User: Which surface of the outer membrane lipoprotein Blc, from Pseudomonadota, does this nanobody cover?

Target: MKQTTALKILGGVAAAAVGGAFVYLRATRPPVINAKVPEPAKPVELERYLGKWFELARHENRFEKGLDAVTAEYAMGTGGKVEITNSGCQGGPDAERSFVEGKAIVSDEATNAKLKVSFFGPLYTGDYWVLDHGDDYDWSIVGEPSGRYLWVLTREPRPANTEAIMKRVEELGYDRWALRPTRHA

Starting nanobody: EVQLVESGGGVVQPGGSLRLSCAASGFTGNMFMDYWYRQAAGIERELIASITSNGVTDYVDSVKGRFTISRDNSENTMYLQMNSLRAEDTGLYYCARFPGGFGPGGGVDEEEFLYWGQGTLVTVSS

Reply: It covers a largely hydrophobic patch of strands and neighbouring loops, mainly with CDR1 and CDR3. All structures and binding outcomes here are computed, with no experiment behind them. Numbering is sequential along each chain, not an antibody scheme.

User: Does mutating the binder's N to T at position 54 make it a weaker or stronger partner?

Reply: Neither, by prediction. In CDR2, N54 rests against target Q90, whereas threonine only grazes it in a shifted pose. Loosening that contact seems tolerable.

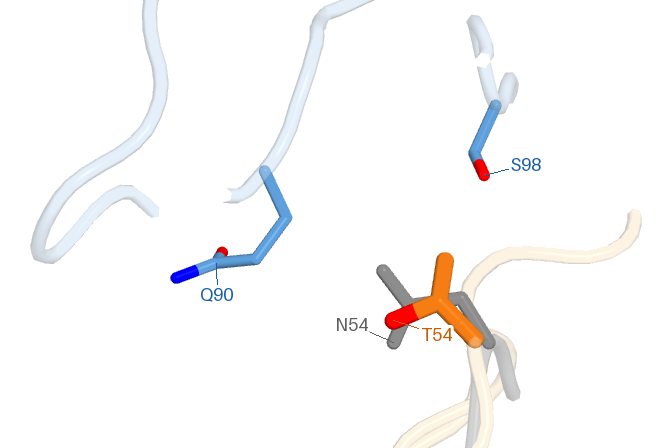
N to T at position 54 near target Q90 and S98, old binder overlaid on the new pose, with the old side chain gray, the new orange and target residues blue. Each close-up shows one of several predicted models, with close polar atoms joined by dashes; the text follows the consensus of the predictions, so the two can differ.

User: In what direction, if any, would N to S at position 30 move binding?

Reply: Predicted binding stays put. The pose shifts, but serine keeps this CDR1 position's hydrogen bonds to the backbone of target F99 and adds one to target S98, perhaps offsetting reduced packing.

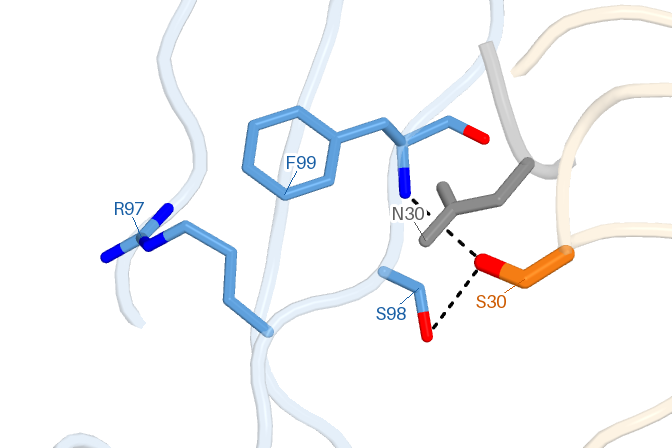
N to S at position 30, with target R97, S98 and F99.

User: Is binding better after F to M at position 102, or not?

Reply: Not better; the prediction is unchanged. In CDR3, F102 nestles among target residues including F63, L67 and V100. Methionine keeps F63 and meets target F119 and F120 in an altered pose, apparently trading one hydrophobic patch for another.

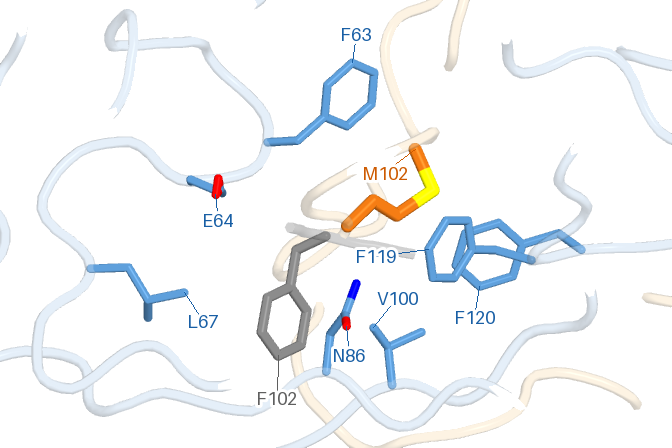
F to M at position 102, with target F63, L67, F119 and F120.

User: Following G to A at position 105, how does the binder compare with the best design so far?

Reply: It is expected to bind comparably. The CDR3 glycine skims target F119 and its surroundings, while alanine's methyl settles against F119. The repositioned loop gains backbone hydrogen bonds but loses binder P104's packing against target Y128, possibly an even exchange.

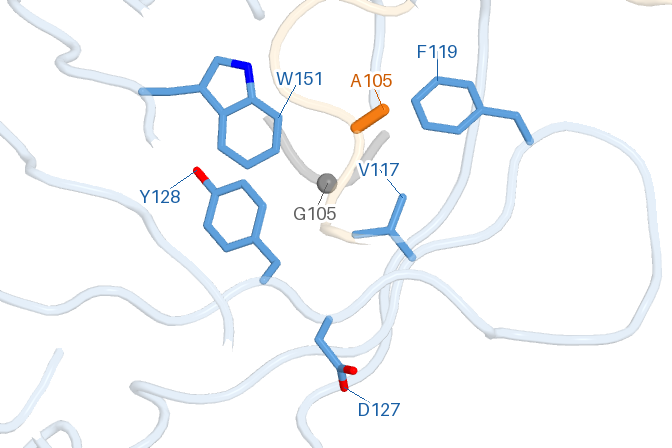
G to A at position 105, with target F119, D127 and Y128.

User: Does V to M at position 108 give a weaker or stronger partner?

Reply: Apparently neither, as modelled. CDR3's V108 only brushes the target, while the longer methionine lies against target G126, D127, E144 and Y149. The extra contact brings no evident benefit.

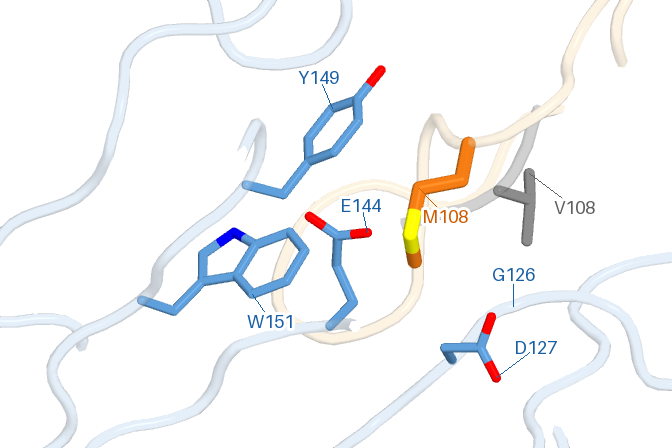
V to M at position 108 near target G126, D127, E144 and Y149, old binder overlaid on the new pose.

User: Which way would F to Y at position 102 move binding?

Reply: Neither way, in the prediction. Tyrosine retains target F63, V100 and the backbone hydrogen bond to target N86 but loses other packing. New contacts in the shifted pose, including binder Y115 against target F120, may compensate.

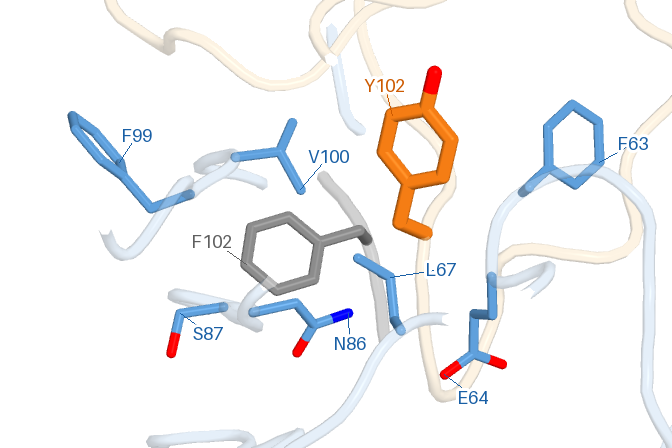
F to Y at position 102, with target F63, N86 and V100.

User: Is binding better after P to M at position 104?

Reply: No, it is predicted to be worse. This CDR3 proline tucks against target A72, Y128, W151 and L153. The variant cannot be placed reliably, so its contacts are unknown. Proline's compact ring may both fit this hydrophobic site and brace the loop.

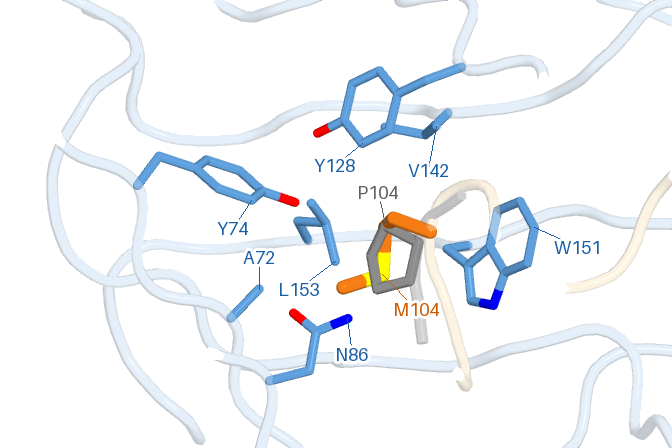
P to M at position 104, with target A72, Y128, W151 and L153.

User: Following E to S at position 110, how does binding compare?

Reply: It is computed to be similar. CDR3's E110 just reaches target R62, and serine makes no lasting contact. Little seems lost, and the adjusted pose adds contacts such as a hydrogen bond from binder D109 to target Y149.

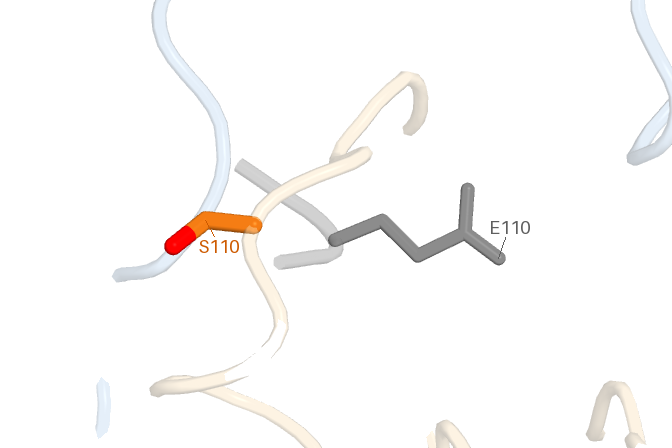
E to S at position 110, old binder overlaid on the new pose, with no target residue near enough to draw.

User: Is the variant with N to S at position 54 a weaker or stronger partner?

Reply: Neither, the prediction suggests. Serine, also small and neutral, still sits against target Q90. The pose moves and binder D109 gains a salt bridge with target R29, without a net advantage.

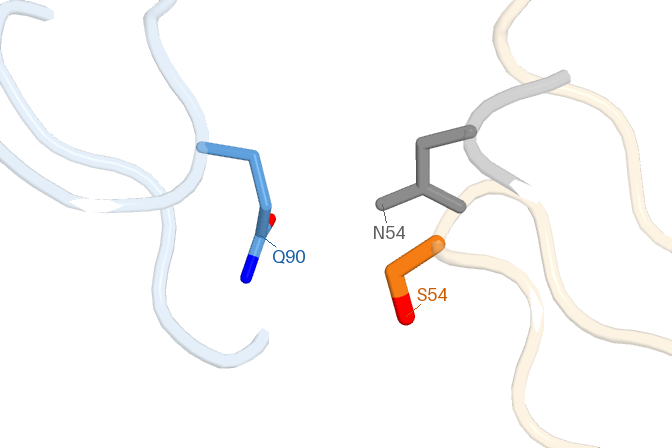
N to S at position 54, with target Q90.

User: In what direction would G to S at position 29 move binding?

Reply: Modelled binding holds level, so the starting design remains the best so far. Either residue at this CDR1 position only grazes target F99 and V100. The pose shifts and binder N30 loses a hydrogen bond to target F99, at no apparent cost.

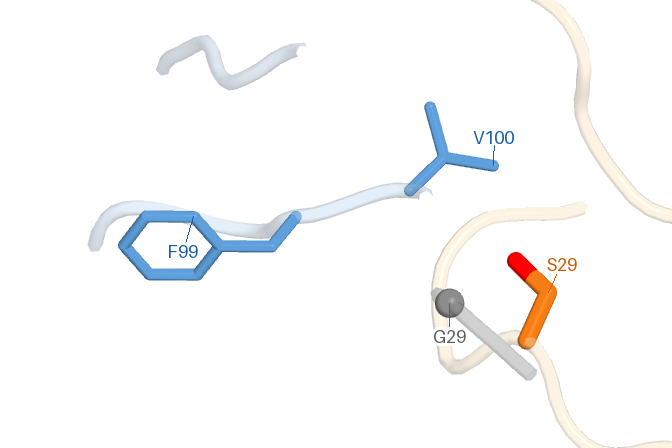
G to S at position 29, with target F99 and V100.

User: Is binding better after G to E at position 103, or not?

Reply: It's worse, by prediction. This CDR3 glycine lightly touches target E64, N86 and W151, and the variant has no dependable pose. Glutamate might crowd the site, repel E64 or disfavor a bend that glycine allows.

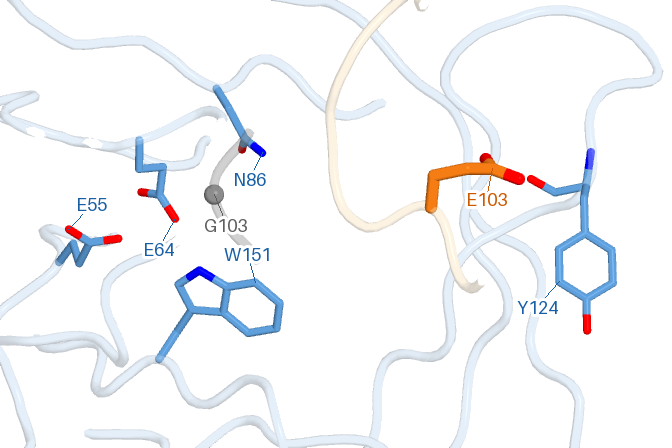
G to E at position 103 near target E64, N86 and W151, variant overlaid on the earlier pose.

User: Following F to Y at position 113, how does the binder compare with the best design so far?

Reply: It is predicted to bind better, and the mutation is kept. CDR3's F113 has no stable contact, whereas tyrosine lies against target L123 and T125. Its hydroxyl may suit this partly polar edge. The shifted pose also brings binder V2 onto target F120 and pairs binder D109 with target R29, though binder P104 leaves target A72.

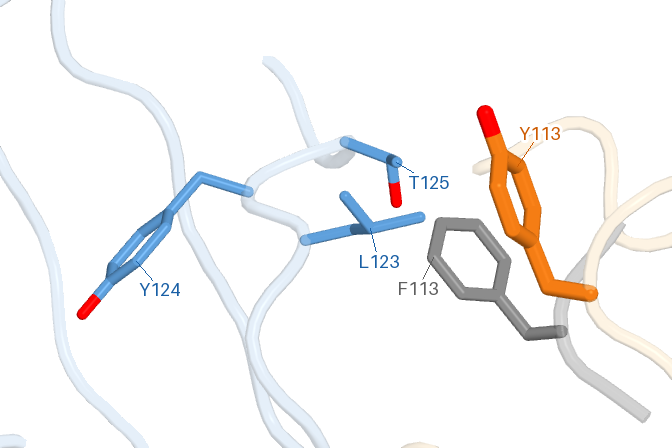
F to Y at position 113, with target L123, Y124 and T125.

User: Does adding S to G at position 53 make a weaker or stronger partner?

Reply: Stronger, it appears from the prediction, so this carries forward too. Neither residue at this CDR2 position steadily touches the target, so direct contacts don't explain the gain. Binder P104 regains target A72, hinting at an indirect effect.

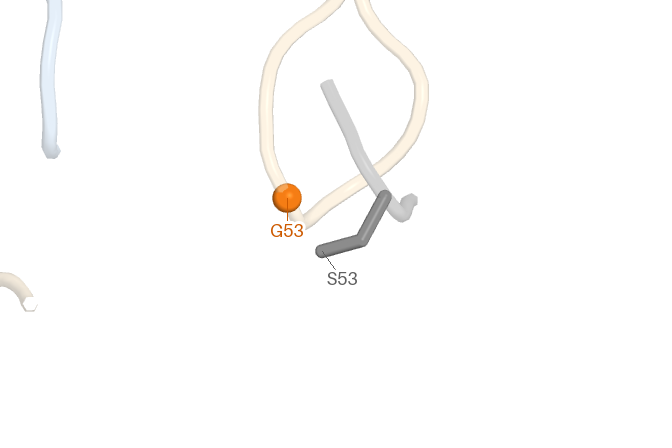
S to G at position 53, with no target residue near enough to draw.

User: Which way would V to P at position 108 move binding?

Reply: Sharply downward, as computed. Binder V108 now rests on target T125, and its backbone hydrogen-bonds to target Y149. Proline only skims them, and the pose shifts. Its constrained backbone, lacking an amide hydrogen, probably suits this stretch less than valine or methionine does.

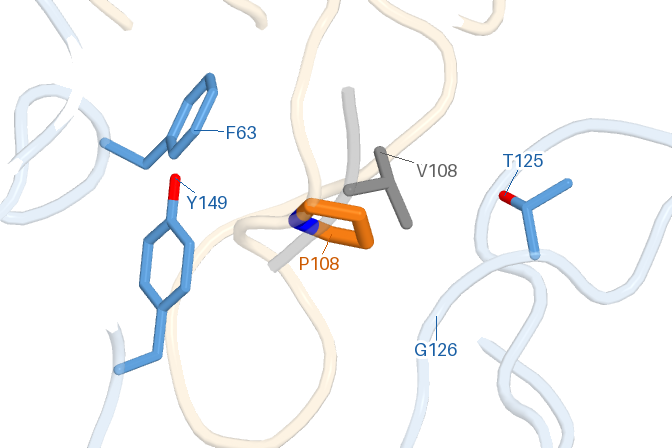
V to P at position 108, with target F63, T125, G126 and Y149.

User: Is binding better after N to D at position 54?

Reply: No, it is predicted to be far worse. Binder N54 now contacts target L67 and Q90. Aspartate holds neither, and the altered pose loses the salt bridge to target R29. Since neutral threonine and serine are tolerated in earlier rounds, albeit on the starting design, negative charge is the likely problem.

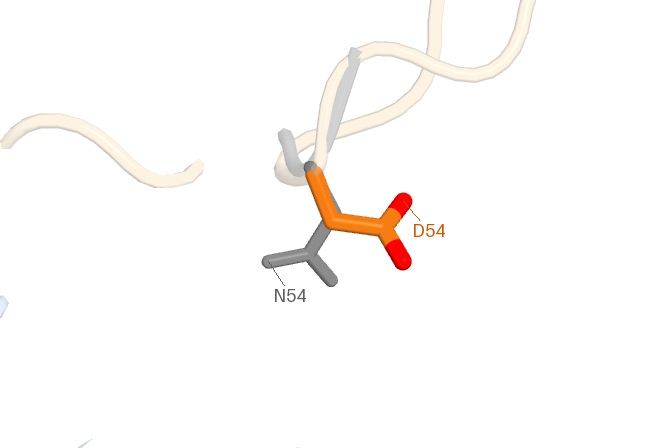
N to D at position 54, old binder overlaid on the new pose, with no target residue near enough to draw.

User: Following G to R at position 29, how does the binder compare with the best design so far?

Reply: It binds better in the prediction, and arginine stays. Neither residue makes a lasting contact, but binder T28 gains target F120, and binder N30 gains target V100 and a hydrogen bond to target E101's backbone, while some contacts elsewhere lapse. Arginine may reshape CDR1. Serine's neutral result earlier suggests that merely replacing glycine is not enough.

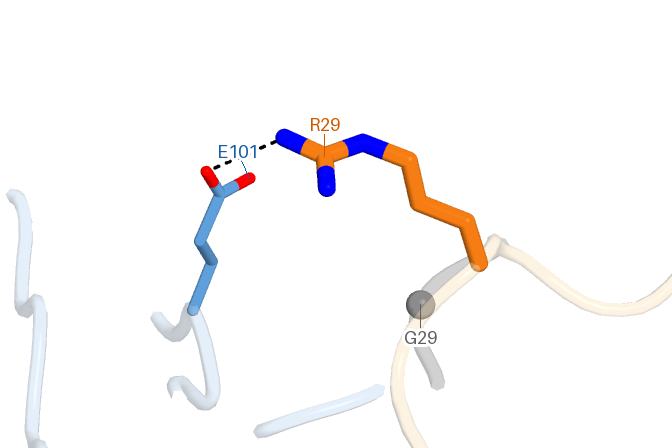
G to R at position 29, with target E101.

User: On this updated design, does V to P at position 108 give a weaker or stronger partner?

Reply: Much weaker, as modelled. Proline gives up valine's contact with target T125 and only brushes target Y149. Binder F102 and E110 also lose packing against target E64 and R62, respectively, suggesting a disturbance that spreads along CDR3.

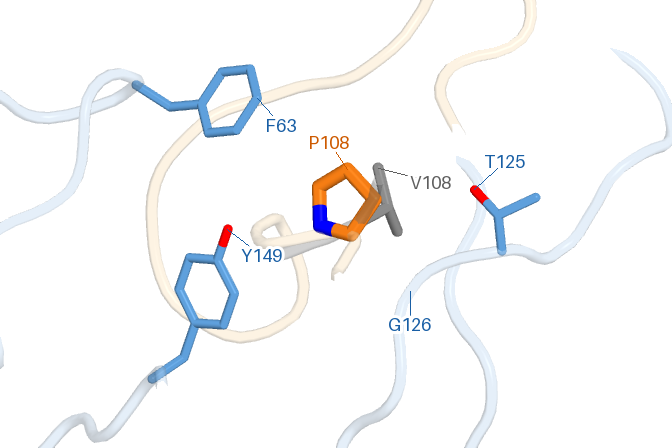
V to P at position 108, with target F63, T125, G126 and Y149.

User: Which design is best overall?

Reply: The one combining G to R at position 29, S to G at position 53 and F to Y at position 113. It is predicted to bind far better than the start, with a confidently modelled interface.

Final design: EVQLVESGGGVVQPGGSLRLSCAASGFTRNMFMDYWYRQAAGIERELIASITGNGVTDYVDSVKGRFTISRDNSENTMYLQMNSLRAEDTGLYYCARFPGGFGPGGGVDEEEYLYWGQGTLVTVSS

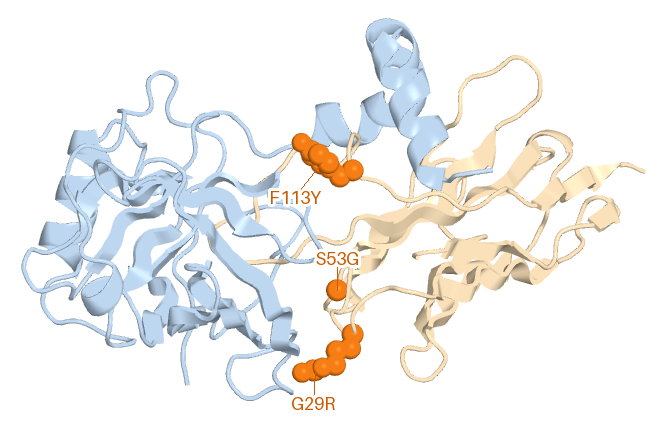
The final complex, target pale blue and binder pale orange, with side chains that differ from the start as orange spheres.

User: What does this target want from a binder?

Reply: The predictions favor a CDR3 that fits the hydrophobic strand surface, with glycine at 103, proline at 104 and a large, mostly nonpolar residue at 102, where F, M and Y perform alike. Binder V108 and Y113 cover target T125, while acidic binder D109, E110 and E111 pair with target R29, R62 and R26, respectively. Binder aromatics F27, F32 and Y115 gather around target F120.

In the other binder loops, they favor small, neutral, polar residues at 30 and 54, plus arginine at 29 and glycine at 53, which seem to help indirectly. They disfavor negative charge at 54 or 103, methionine at 104 and proline at 108.